The target was a MEKHLA domain-containing protein from an unclassified Endozoicomonas bacterium. Its binding site combined a partly hydrophobic helix face, an adjacent strand edge and nearby polar loops. Every structure and outcome described here was computed, with nothing measured experimentally.

Target sequence: MISPQDPFLQQQGLLMANSYHTLRGQLLCGLPLNDSELGKKLYEHPSVILSHGTESDPVFCYGNLSAQSLFEMDWNTLTQMPSRHSAEQLNREERDRLLKIVSESGYIKNYSGIRVSSTGRRFLIEQAVVWNLYDEEDKYRGQAAKFNDWTFL

Starting minibinder sequence: MARRRLRVEIFEFDEEEIAEYRRRFREEMERNPRYGELRSLTLFLAADGGFVTPFEAERGGRPLLVVIFDEEDEEVARAVEEVAEEVRRARRRR

In the starting model, binder F55 lay against target L98, I108 and Y111. Binder E56 paired its backbone with target K109, while binder E58 hydrogen-bonded to target S105 and Y107. The binder's first strand ran past target Q89, L90, E94, R97 and I101. Each round edited the best binder so far, called the template.

The first round made the edit R39->A, and predicted binding was reduced. This arginine, on the binder's second strand, had no steady target contact, yet the variant could not be placed with confidence. The contacts did not explain the loss.

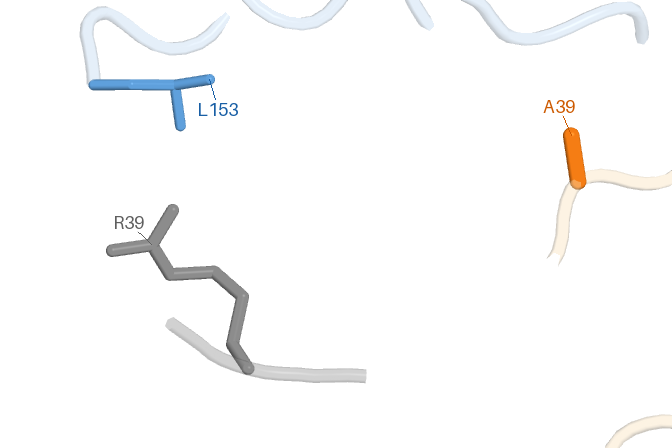
R39->A is overlaid on the earlier pose near target L153, with the old side chain gray, the new one orange and the target blue. These views use one predicted model apiece and draw its polar contacts as dashes; the text counts only contacts that most of the models share.

Round two combined E37->A and G50->R, which were predicted to boost binding greatly. Neither strand position touched the target steadily before or after, but the binder's pose shifted. Replacing a flexible glycine might have steadied the fourth strand, although the two edits could not be separated. Both entered the template.

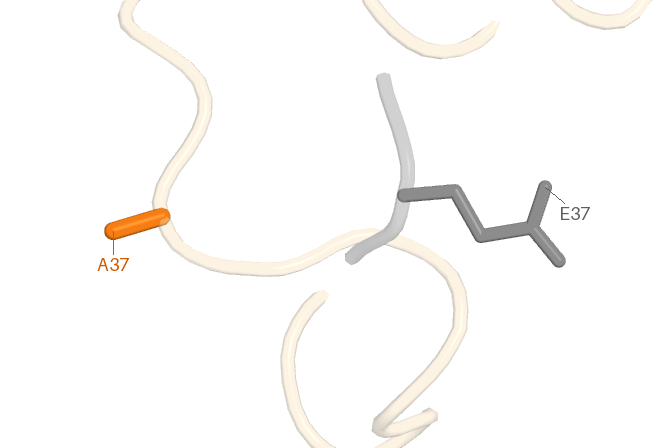
E37->A is shown with the old binder laid onto the new pose and no target residue close enough to draw.

With L6->V and F55->W in round three, predicted affinity fell sharply. Binder L6 had rested on target Q89 and L90, and binder F55 on target L98, I108 and Y111; the variant had no reliable pose. Valine may have been too short or tryptophan too bulky, and both were discarded.

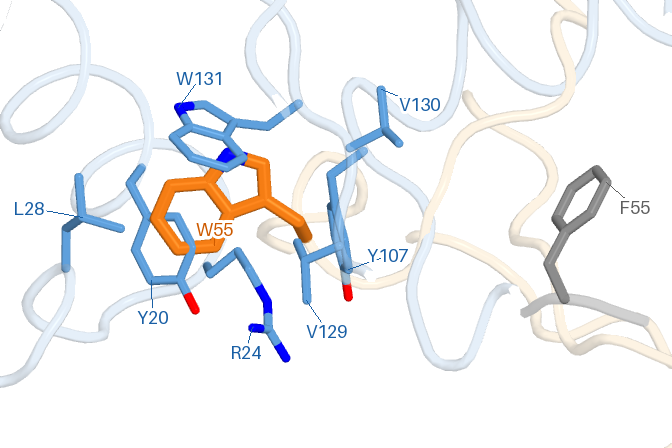
F55->W is overlaid on the earlier pose, with target residues including Y20, R24, Y107 and W131.

Round four introduced V8->T in the first strand, and the modelled interface improved. The valine had touched target L90 and E94 and made a backbone hydrogen bond to target R97. Threonine instead packed against that arginine, while binder L6 moved from target Q89 to E94. A hydroxyl on a side chain of similar size plausibly suited these charged surroundings. T8 was kept.

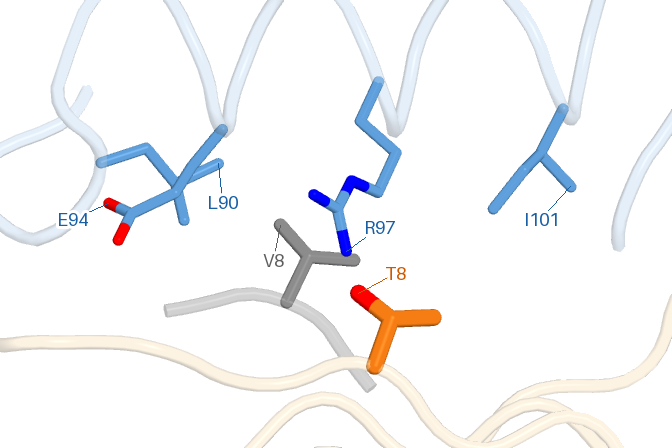
V8->T is shown with target L90, E94, R97 and I101.

In round five, R4->S with E56->N was expected to reduce affinity. Binder R4, in a loop, had only grazed target Q89 and N91, and serine hydrogen-bonded to target E93 in a shifted pose. Asparagine at 56 preserved the backbone pairing and the hydrogen bond to target N110, but lost the salt bridge to target K109. The missing charge was one possible cause. The template stayed as it was.

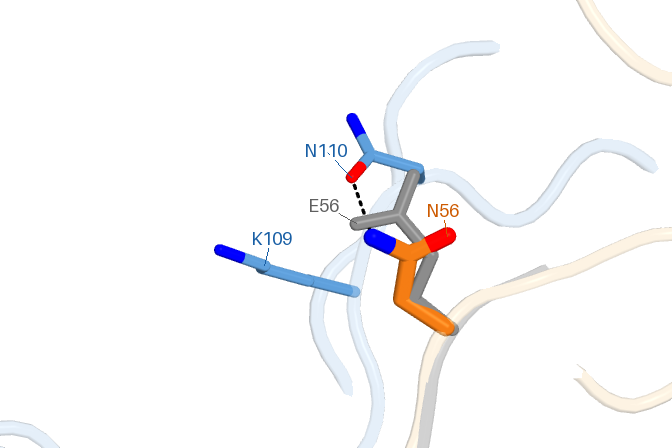
E56->N is shown with target K109 and N110.

The edit in round six was T42->N, and predicted affinity rose. In this binder loop, threonine had leaned on target L124, whereas asparagine only brushed target S112 and E126. The pose shifted, bringing binder L6 against target E93 and R97, with a backbone hydrogen bond to the latter. The benefit may therefore have come from reseating the binder more than from the asparagine's own contacts. N42 was carried forward.

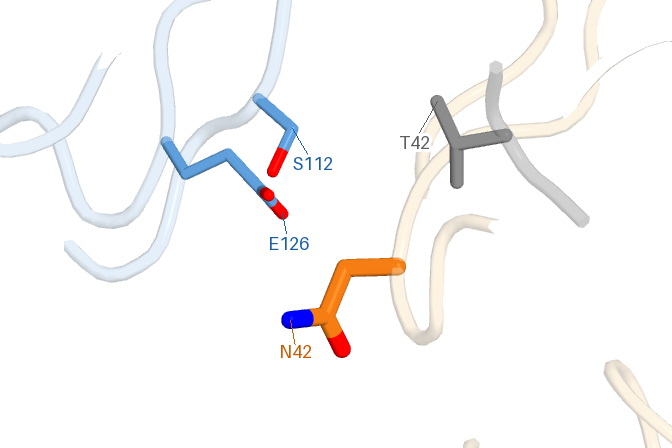
T42->N is shown near target S112 and E126, with the old binder laid onto the new pose.

Round seven paired I10->S with A37->E, and predicted binding improved. Binder I10, on the first strand, had made only marginal contact with target I101, and serine made no steady contact. Binder I68 took over from binder V66 in covering that hydrophobic residue. Position 37 remained out of contact, and the return of its glutamate suggested that alanine was dispensable there. Both edits joined the template.

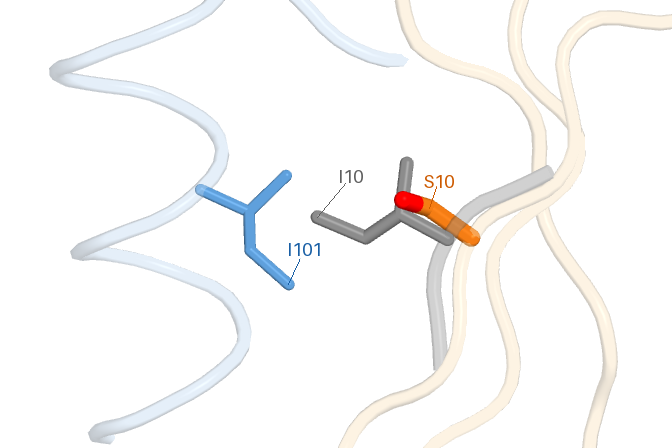
I10->S is shown with target I101.

R50->L, in round eight, was predicted to diminish binding. Binder R50 had by then settled against target L90, but leucine did not hold that contact. Its neighbours in the binder, G49 and F51, also lost their hold on target N91. Arginine's long side chain apparently reached this loop better than leucine or the original glycine, and it was retained.

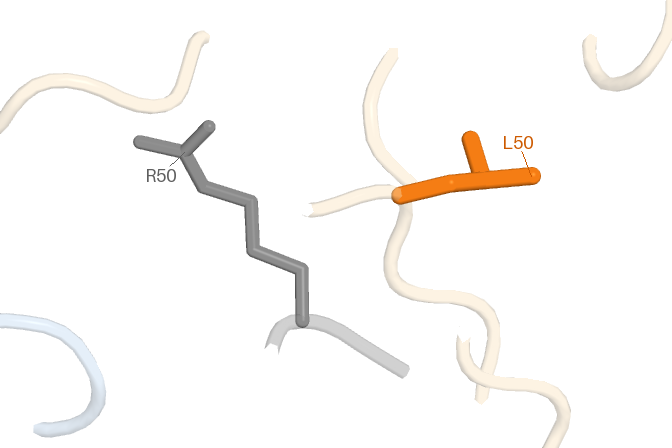
R50->L is shown with the old binder laid onto the new pose and no target residue within drawing range.

Round nine tested N42->T together with T53->N, and the modelled interface deteriorated severely. Both were binder loop residues: N42 had skimmed target S112, and T53 had sat against target Y111 and S112. No dependable pose remained. Undoing round six may have contributed, as may the loss of threonine's compact, branched shape at 53. Neither edit was kept.

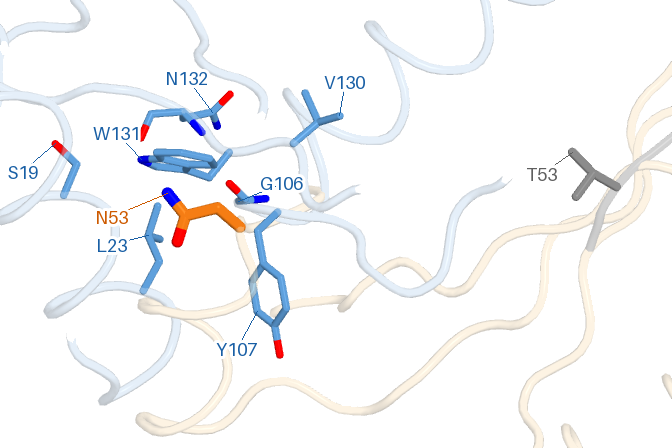
T53->N is overlaid on the earlier pose, with target residues including L23, Y107, V130 and W131.

When round ten combined D48->P and E58->K, predicted affinity fell. Proline gave up the faint contact between the binder's loop aspartate and target L90. On the fifth strand, lysine kept the backbone bond to target S105 and the packing on target Y107, but lost the hydrogen bond to that tyrosine. Unlike glutamate, a lysine side chain cannot accept a hydrogen bond, though the rigid proline could equally have been responsible. The pair was dropped.

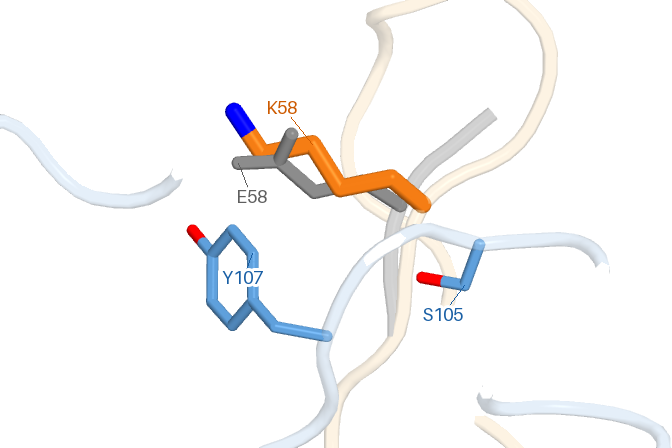
E58->K is shown with target S105 and Y107.

Round eleven brought R4->N and G49->L, which were expected to reduce affinity substantially. In this template, binder R4 hydrogen-bonded to target N91 and the backbone of target L90, while the backbone of binder G49 also bonded to N91. The new asparagine engaged target E93 instead, and the leucine made no steady contact. Gripping this target loop may have depended on arginine's reach, glycine's small size, or both. The template was unaltered.

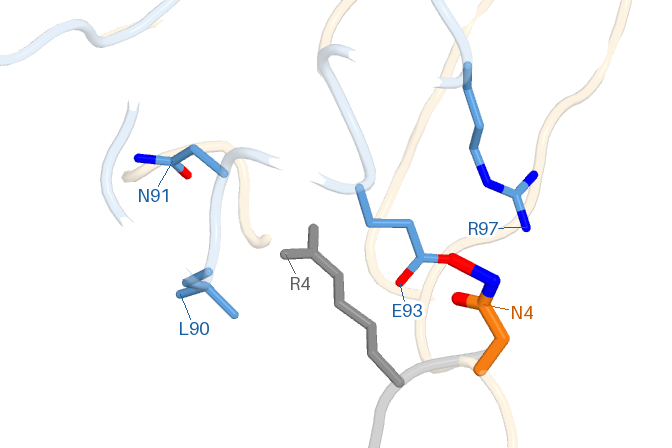
R4->N is shown with target L90, N91, E93 and R97.

After L38->A and T53->S in round twelve, predicted binding was essentially unchanged. Shortening the leucine on the binder's second strand removed its contact with target L124. Serine at 53 no longer touched target Y111 but hydrogen-bonded to the backbone of target S112. A small hydroxyl side chain thus seemed acceptable there, although gains and losses might have cancelled. The edits were not adopted.

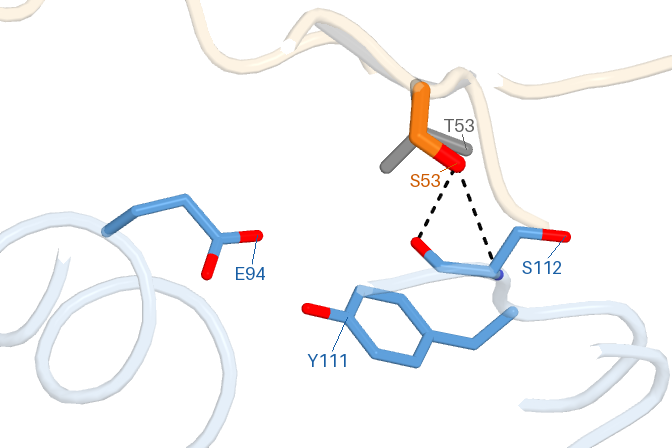
T53->S is shown with target E94, Y111 and S112.

Round thirteen made the single edit D48->L, and the modelled interface deteriorated. The aspartate's light contact with target L90 disappeared, and binder L43 left target S112, G113 and I114. Since the proline variant had also loosened L43, aspartate may have helped shape the binder's loop, as it often does in turns. D48 remained.

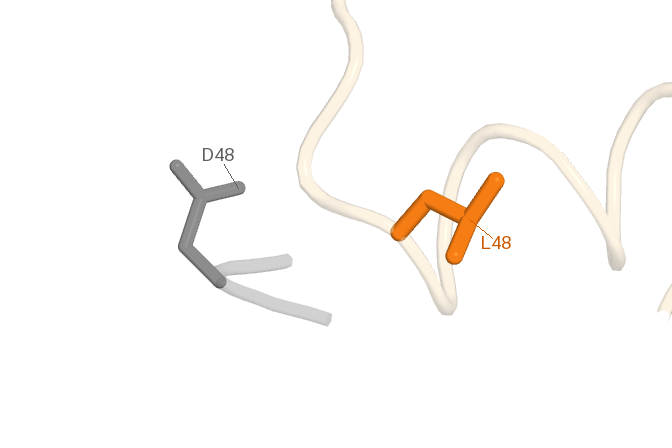
D48->L is shown with the old binder laid onto the new pose and no target residue near enough to appear.

For T53->F with F55->M in round fourteen, predicted binding was greatly reduced. Phenylalanine at 53 touched target E94 and S112 but not Y111. Methionine at 55 kept target L98 and I108 while losing I101 and Y111. A flexible chain probably filled this hydrophobic patch less well than a flat ring, and the extra bulk at 53 may have added to the cost. Both were rejected.

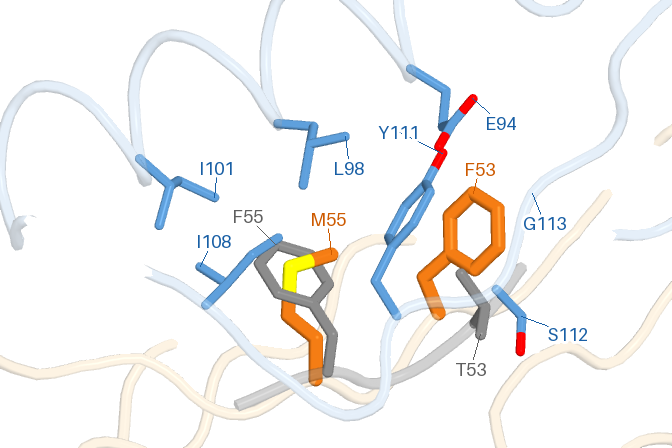
T53->F and F55->M are shown with target residues including E94, L98, I101, I108, Y111 and S112.

In round fifteen, E56->Y was predicted to diminish binding markedly. Tyrosine maintained the backbone pairing with target K109 and packed on target Y107, but lost glutamate's packing and hydrogen bond with target N110. Binder R22 also lost its bond to that residue's backbone. As in round five, strand pairing alone seemed insufficient without the acidic side chain. E56 stayed.

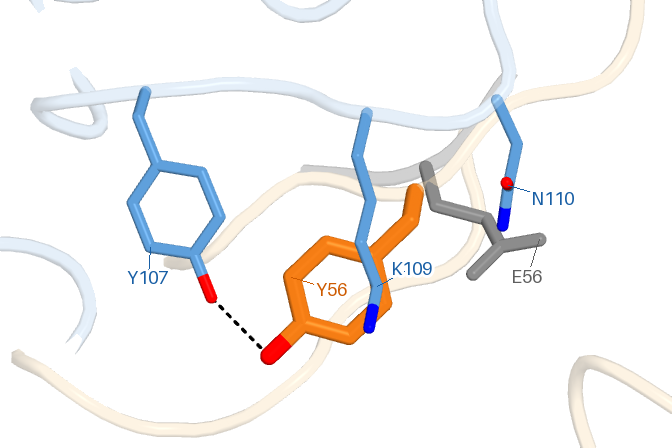
E56->Y is shown with target Y107, K109 and N110.

The best design overall came from round seven and carried V8->T, I10->S, T42->N and G50->R. Its interface was modelled with confidence, and its predicted binding far exceeded that of the start.

Final sequence: MARRRLRTESFEFDEEEIAEYRRRFREEMERNPRYGELRSLNLFLAADGRFVTPFEAERGGRPLLVVIFDEEDEEVARAVEEVAEEVRRARRRR

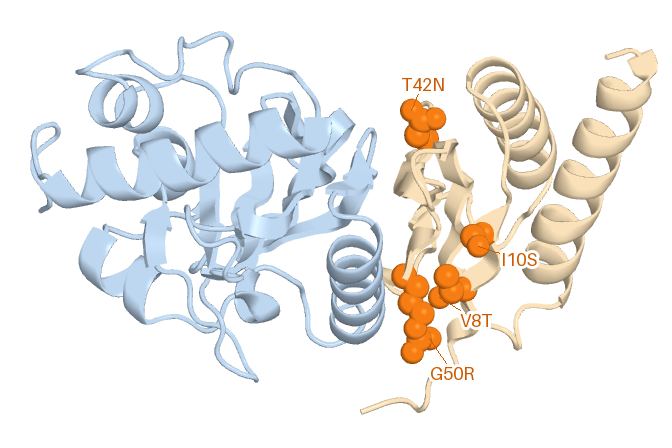
The final complex is shown with the target pale blue, the binder pale orange and the side chains that differ from the start as orange spheres.

The predictions favored a binder that covered the target's hydrophobic patch of L98, I101, I108 and Y111 with phenylalanine at 55, supported by isoleucine at 68. Along the target's strand edge, they favored backbone pairing with glutamate at 56, beside target K109 and N110, and a hydrogen-bond acceptor at 58 for target Y107. Binder L6 and a small polar residue at 8 suited the charged helix face around target R97. The target's L90 and N91 loop was best met by binder R4, G49 and R50, with D48 alongside. Near target S112, the models preferred asparagine at 42 and accepted threonine or serine at 53, while binder L43 covered target I114.

Single edits argued against leucine at 48 or 50, tyrosine at 56 and alanine at 39. Paired edits argued, less conclusively, against resizing F55, enlarging positions 49 or 53, shortening R4 or L6, and reversing the charge at 58.